A phenylalanine on a helix, flanked by acidic side chains and a valine-rich loop, marks this site on the target, an 8-oxo-dGTP diphosphatase from Bacillales. The binder is a nanobody (VHH). All structures are predicted, and each effect comes from comparing computed interfaces, not from measurement.

Target sequence: MTAVINKNGYEFLECIPLNEHEVKNYEPLAGSYAVVRFGAKYLICFNTWRKQWELPAGGRDDEETAKECAIRELFEETAQVVHDMDFKGLLKVRKPDGAIKFNPIYFADLEYIVPFKENNETDKICSGI

Starting nanobody: QVQLQESGGGLVQAGGSLRLSCAASGTTLSRDFAGWYRQAPGKEREFVATIFRGGNTNYADSVKGRFTISRDNAKNTVYLQMNSLKPEDTAVYYCAVLARERGGEAYWGQGTQVTVSS

Here is the predicted structure of the unmutated complex.
């Protein structure tokens, strides 16, 4: 897989499929991504600070697990309430300073999206298979 | 077992006020994320308000300035104070909680009816 560098100098090296119990073997473990699909579409949200469309994601709070983090970040950024999410693996990323980090990726498939904004400002759809 | 019980709904005249309560058992709300959602007949359930662990809140644009979410940790209860009610606020109101003790699983209450007459 060819590495991808975003505009902030982060280099996405690979997605590592593994079992959730193996996650403890990877350090540093950074924030979780929440990937939500409904139909043929994926939920993304607009980050008003960075002025770009992003997957719901963020760092863990307190003694939060990586799964709890994904569920919470999804809730905070999109108002979506999910019962559980499926672990899909780790995203290996090189930061601009050269350091490596690993982002857990969680997935949920929803039948519908709860409206969050009356004018549809936050939840946009990107097809990806 | 996490259980949520909403109360405080009812019939009220436009411009009036109601306070909804969501009493929780089987989880500690001070460590959870909680929110209120509503569903009018024939419509999809929609977001109303959330309160986070640290006390920060977020509101749907349609209720900002009129509704206030709060939490009483001693009573393990989340409230929704609804002021300046409009006929458009008529709906079944649901409490939702992400229960930290259950890996962040989501739980819903049974709902309480709010009817605002013109």
């Amino acid at each position: 897989m060819t590495a991808v560098i975003n505009k902030n100098g982060y280099e996405f090296l690979e997605c590592i499929p593994l079992n959730e119990h193996e996650v403890k073997n990877y350090e540093p473990l950074a924030g979780s991504y929440a990937v939500v699909r409904f139909g043929a579409k994926y939920l993304i949200c607009f980050n008003t600070w960075r002025k770009q469309w992003e997957l719901p994601a963020g760092g863990r709070d307190d003694e939060e697990t990586a799964k709890e983090c994904a569920i919470r970040e999804l809730f905070e950024e999109t108002a979506q309430v999910v019962h559980d999410m499926d672990f899909k693996g780790l995203l290996k990323v090189r930061k601009p300073d050269g350091a490596i980090k690993f982002n857990p990726i969680y997935f949920a498939d929803l039948e519908y999206i709860v409206p969050f904004k009356e004018n549809n400002e936050t939840d946009k759809i990107c097809s990806g298979i | 077992q996490v259980q949520l019980q909403e109360s405080g709904g009812g019939l009220v005249q436009a411009g009036g006020s109601l306070r909804l309560s969501c009493a929780a058992s089987g989880t500690t709300l001070s460590r959870d994320f909680a929110g209120w959602y509503r569903q009018a007949p024939g419509k999809e359930r929609e977001f109303v308000a959330t309160i986070f662990r640290g006390g920060n809140t977020n509101y749907a644009d349609s209720v900002k300035g009129r509704f206030t979410i709060s939490r009483d940790n001693a009573k393990n209860t989340v409230y929704l104070q609804m002021n300046s009610l409009k006929p458009e606020d008529t709906a079944v109101y649901y409490c939702a909680v992400l229960a930290r003790e259950r890996g962040g699983e989501a739980y819903w209450g049974q709902g309480t009816q709010v009817t605002v007459s013109s």

Each variant makes one replacement in the parent sequence, meaning the best design so far, and is compared with it. Residues are numbered sequentially along each chain, not by an antibody scheme.

## Variant 1: E105K

E105K, in CDR3, is expected to hurt. It reverses a charge, which might seem to suit an acidic site, but neither the starting nanobody nor the variant can be placed reliably on the target, so contacts offer no explanation. The parent sequence keeps E105.

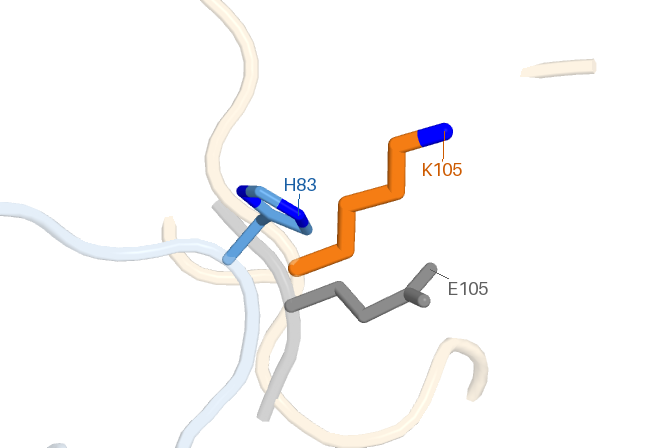
E105K near target H83, with the old side chain in gray, the new one in orange and target residues in blue. Here and below, any dashes link polar atoms that lie close in one sampled model; the discussion ignores those that don't recur across predictions.

## Variant 2: L98F

The CDR3 replacement L98F is computed to be unfavorable, and leucine stays. The side chain remains hydrophobic but becomes larger and aromatic. With the binding mode uncertain before and after, the loss cannot be traced to a particular clash.

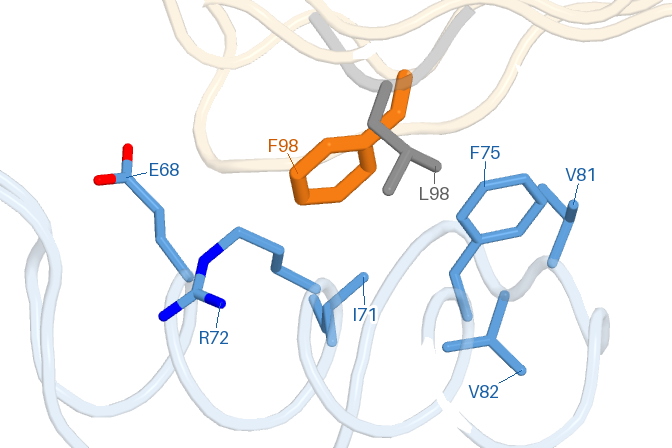
L98F with target E68, I71, R72, F75, V81 and V82.

## Variant 3: G103T

G103T, also in CDR3, is expected to hurt and is dropped. Threonine restricts a backbone that glycine leaves flexible, though neither design docks convincingly enough to show whether that matters.

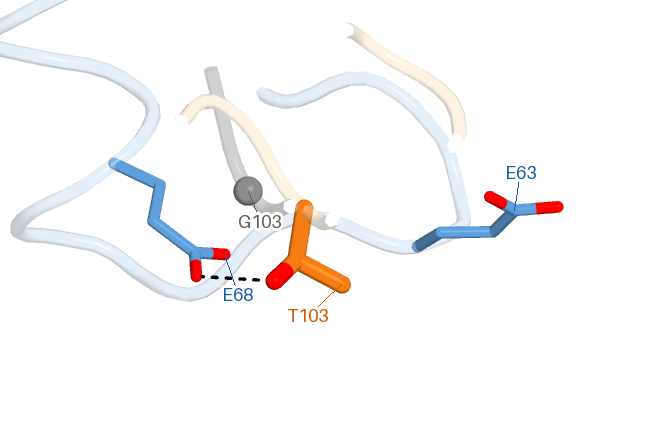
G103T near target E63 and E68, with the old binder laid onto the new pose.

## Variant 4: G103Y

At the same position, G103Y is computed to be unfavorable, again without a dependable pose. Since a small branched residue and a large aromatic one both do worse, the loop may need the flexibility of glycine, which is retained.

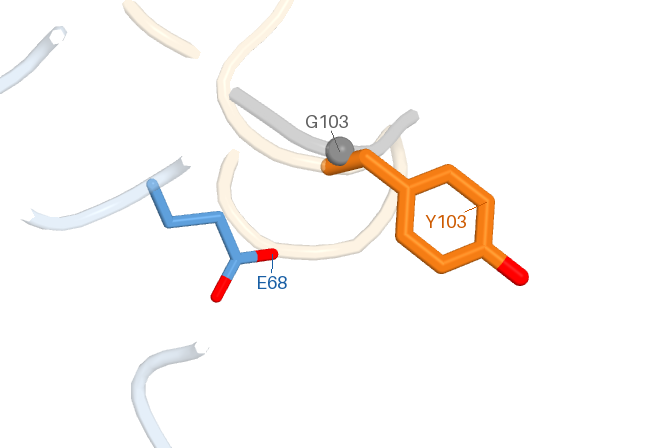
G103Y beside target E68.

## Variant 5: R53F

In CDR2, R53F is expected to hurt, so arginine remains. Giving up a positive charge could be costly against an acidic surface, but there are no trustworthy contacts in either design to support that reading.

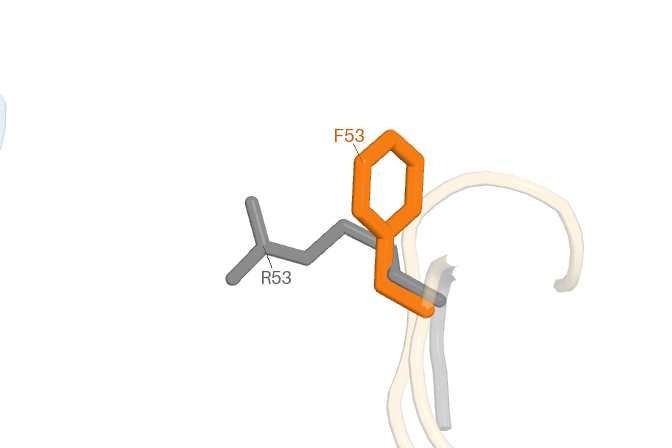
R53F with the old binder laid onto the new pose and no target residue close enough to draw.

## Variant 6: G104T

G104T is computed to be unfavorable and is set aside. It puts a branched side chain on the second of two adjacent CDR3 glycines. The nanobody's placement is unresolved with either residue, leaving the cause open.

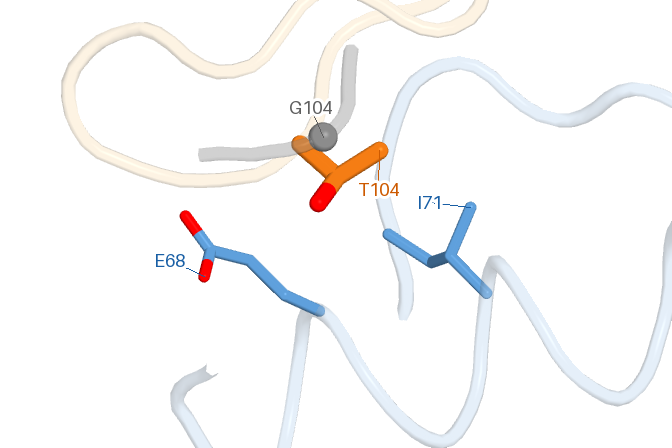
G104T with target E68 and I71.

## Variant 7: F33D

F33D, in CDR1, is expected to help and enters the parent sequence. The nanobody now takes up a credible pose, with its D33 resting against F75 and E76 on the target helix. Charge pairing does not explain the gain, since D33 and nearby E76 are both negative. More plausibly, removing the bulky ring lets CDR1 settle against the helix.

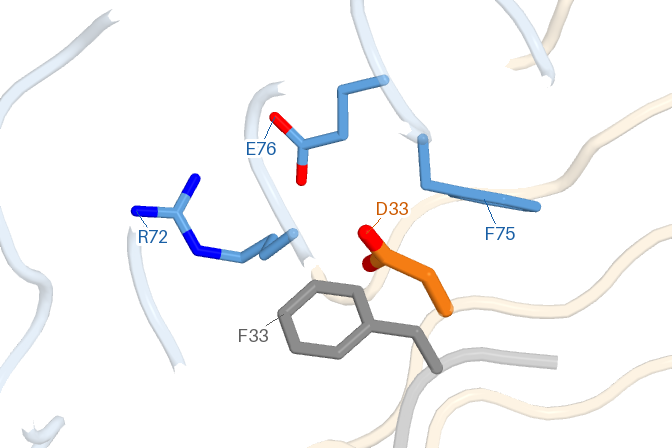
F33D with target R72, F75 and E76.

## Variant 8: F52L

The CDR2 replacement F52L is computed to be favorable and is carried forward. Leucine lies against target F75 and E76, just as phenylalanine does, so the partners alone do not account for the gain. A smaller aliphatic side chain may simply fit this part of the helix better.

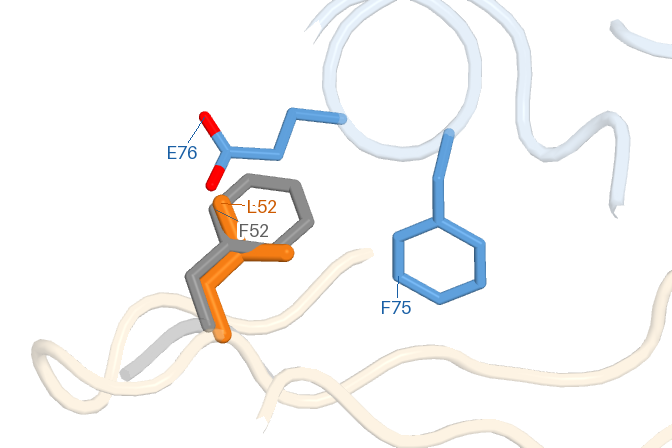
F52L with target F75 and E76.

## Variant 9: A106H

A106H, in CDR3, is expected to hurt badly. In the parent sequence, A106 only grazes target V81, V82 and H83; with histidine, the nanobody no longer has a well-defined pose. There is probably too little room for a ring beside this target loop, and the variant is discarded.

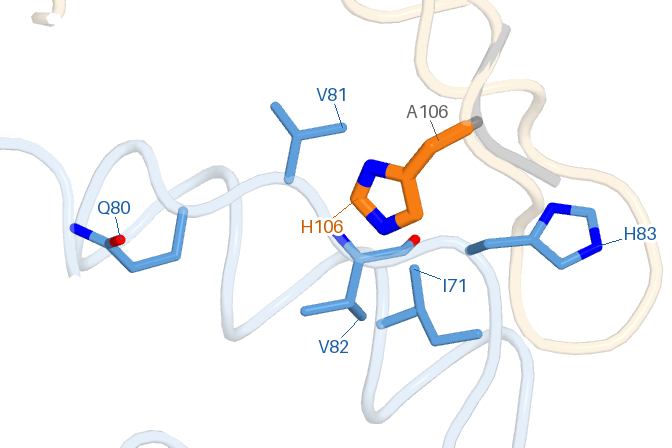
A106H laid onto the earlier design's pose, with target I71, Q80, V81, V82 and H83.

## Variant 10: R53D

R53D is computed to be strongly unfavorable. The binder's R53 forms salt bridges with target D61 and E76 and leans on target R72 despite their shared charge. With aspartate, no reliable pose remains. The likely cause is that a short acid cannot make those bridges and would face acidic neighbors, so R53 stays.

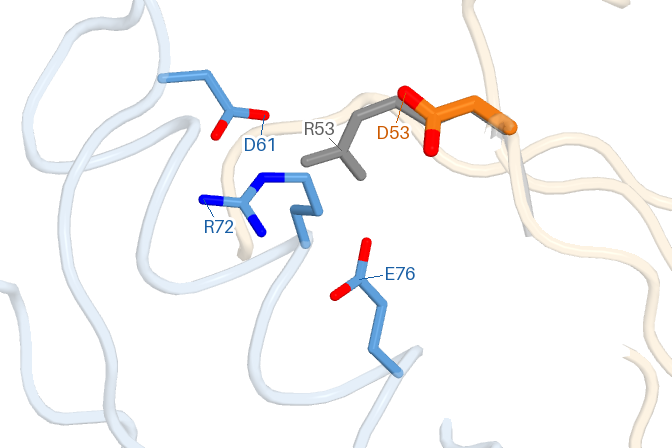
R53D laid onto the earlier design's pose, with target D61, R72 and E76.

## Variant 11: G104H

G104H is computed to be roughly neutral and is not adopted. The CDR3 glycine just brushes target E68 and I71, whereas histidine hydrogen-bonds to target E64 and packs against E64, E68 and R72. Meanwhile, binder R100 loses its hydrogen bond to the backbone of target D62. The gains and the loss may cancel: more contacts at one position need not improve the whole interface.

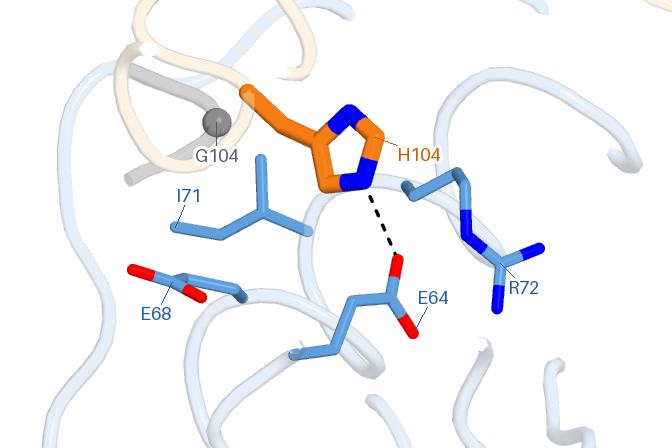
G104H with target E64, E68, I71 and R72.

## Variant 12: A106G

A106G is expected to help greatly and joins the parent sequence. Where alanine makes only glancing contact with the target loop, glycine forms a backbone-to-backbone hydrogen bond with V82 and another from its backbone to H83. Elsewhere, binder R53 and R100 gain salt bridges with target E64 and E68, respectively, and binder A96 meets target V81. Removing the methyl group seems to let CDR3 draw close enough to pair backbones, tightening the surrounding interface too.

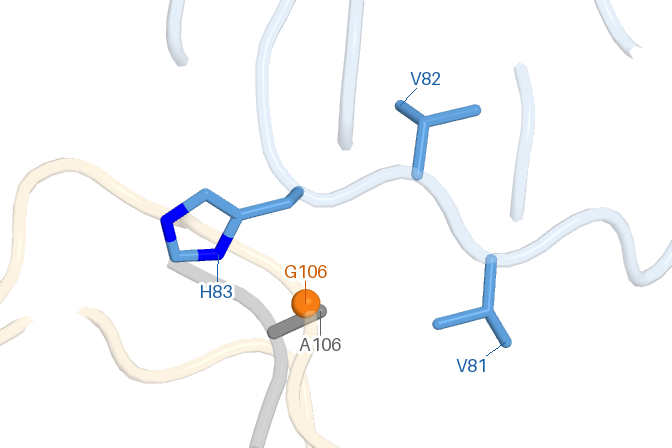
A106G with target V81, V82 and H83.

## Variant 13: L52I

Little change is expected from L52I, and leucine is kept in CDR2. Leucine touches both target F75 and E76, while isoleucine touches only E76. The position appears to accept either aliphatic shape, perhaps because other binder residues also cover F75.

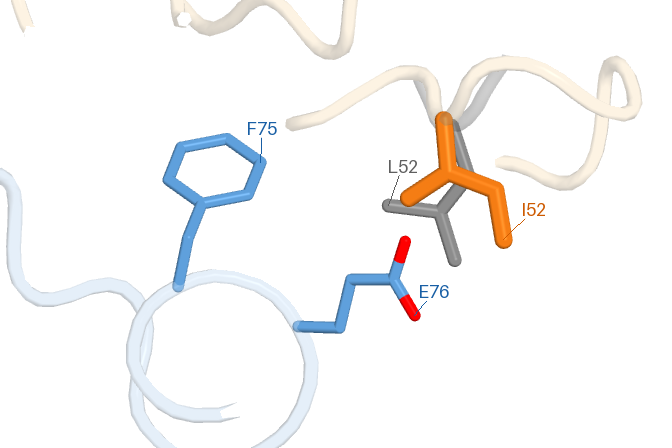
L52I with target F75 and E76.

## Variant 14: G106Q

G106Q is computed to be highly unfavorable, so glycine remains. The parent's hydrogen bonds to target V82 and H83 give way to a complex with no settled arrangement. As with histidine, the side chain probably blocks the close approach of the CDR3 backbone.

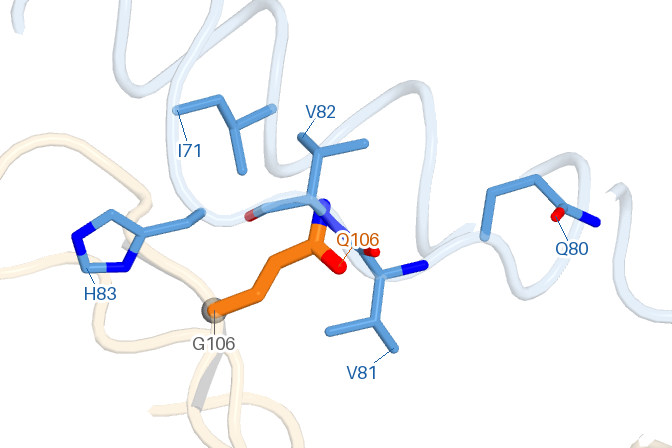
G106Q laid onto the earlier design's pose, with target I71, Q80, V81, V82 and H83.

## Variant 15: D33M

D33M, in CDR1, is computed to be about neutral, and the parent sequence keeps aspartate. Methionine preserves the contact with target F75, adds one with R72 and removes the like-charge pairing with E76. Binder L98 trades target R72 for V81, while binder R100 and D61 gain packing against target E68 and K117, respectively. That these shifts bring no clear gain suggests that position 33 does not depend on a negative charge and suffers little from one.

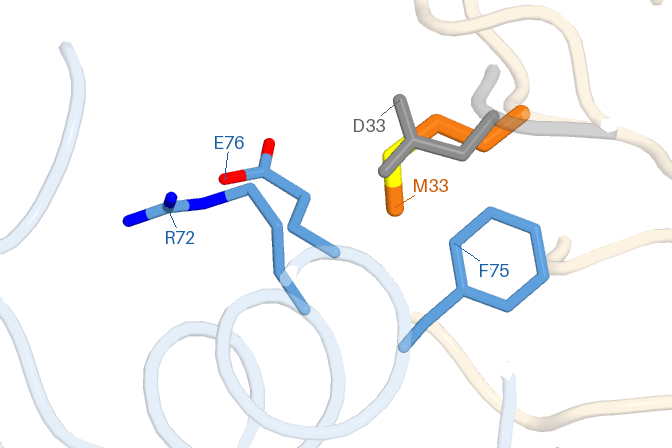
D33M with target R72, F75 and E76.

## The resulting design

The best design is variant 12, which carries F33D/F52L/A106G. Together these replacements are computed to be far more favorable than the start, although the predicted interface is only moderately confident.

Final nanobody: QVQLQESGGGLVQAGGSLRLSCAASGTTLSRDDAGWYRQAPGKEREFVATILRGGNTNYADSVKGRFTISRDNAKNTVYLQMNSLKPEDTAVYYCAVLARERGGEGYWGQGTQVTVSS

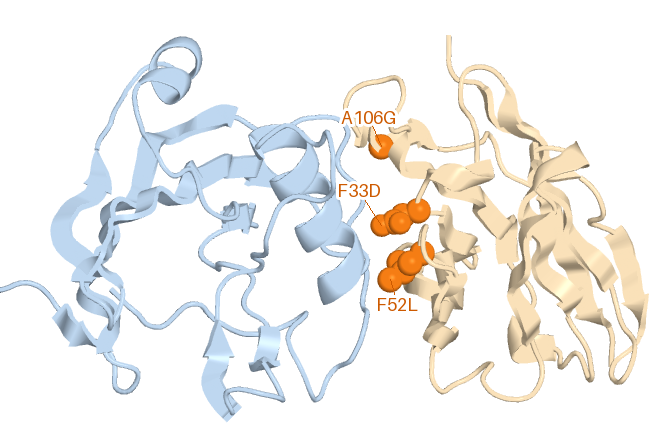
The whole final complex, with the target in pale blue, the binder in pale orange and the side chains of F33D/F52L/A106G as orange spheres.

## What this target wants from a binder

The predictions favor a binder that covers the target helix and lies close along the loop after it. Binder D33, T50, L52 and L98 surround target F75, with L98 also reaching I71 and R72. Non-aromatic side chains suit this patch: aspartate or methionine at 33, leucine or isoleucine at 52, and leucine at 98. Phenylalanine fares worse at all three, though 98 is tested only before a clear pose emerges.

Along the loop, the predictions strongly favor glycine at binder position 106, whose backbone bonds to target V82 and H83. Nearby, binder Y37, A96 and W108 cover target V81, binder E105 and Y107 lie against H83, and framework F47 meets target A79, P115 and F116. Of these supporting residues, only E105 is varied.

At the acidic edge, the modelled interface uses binder arginines 53 and 100 to pair with target E64 and E68, although R100 is never replaced. The predictions argue most firmly against an acid at binder position 53 and a bulky side chain at 106. They also disfavor R53F, E105K, G104T and both replacements of G103, for reasons the contacts leave unexplained.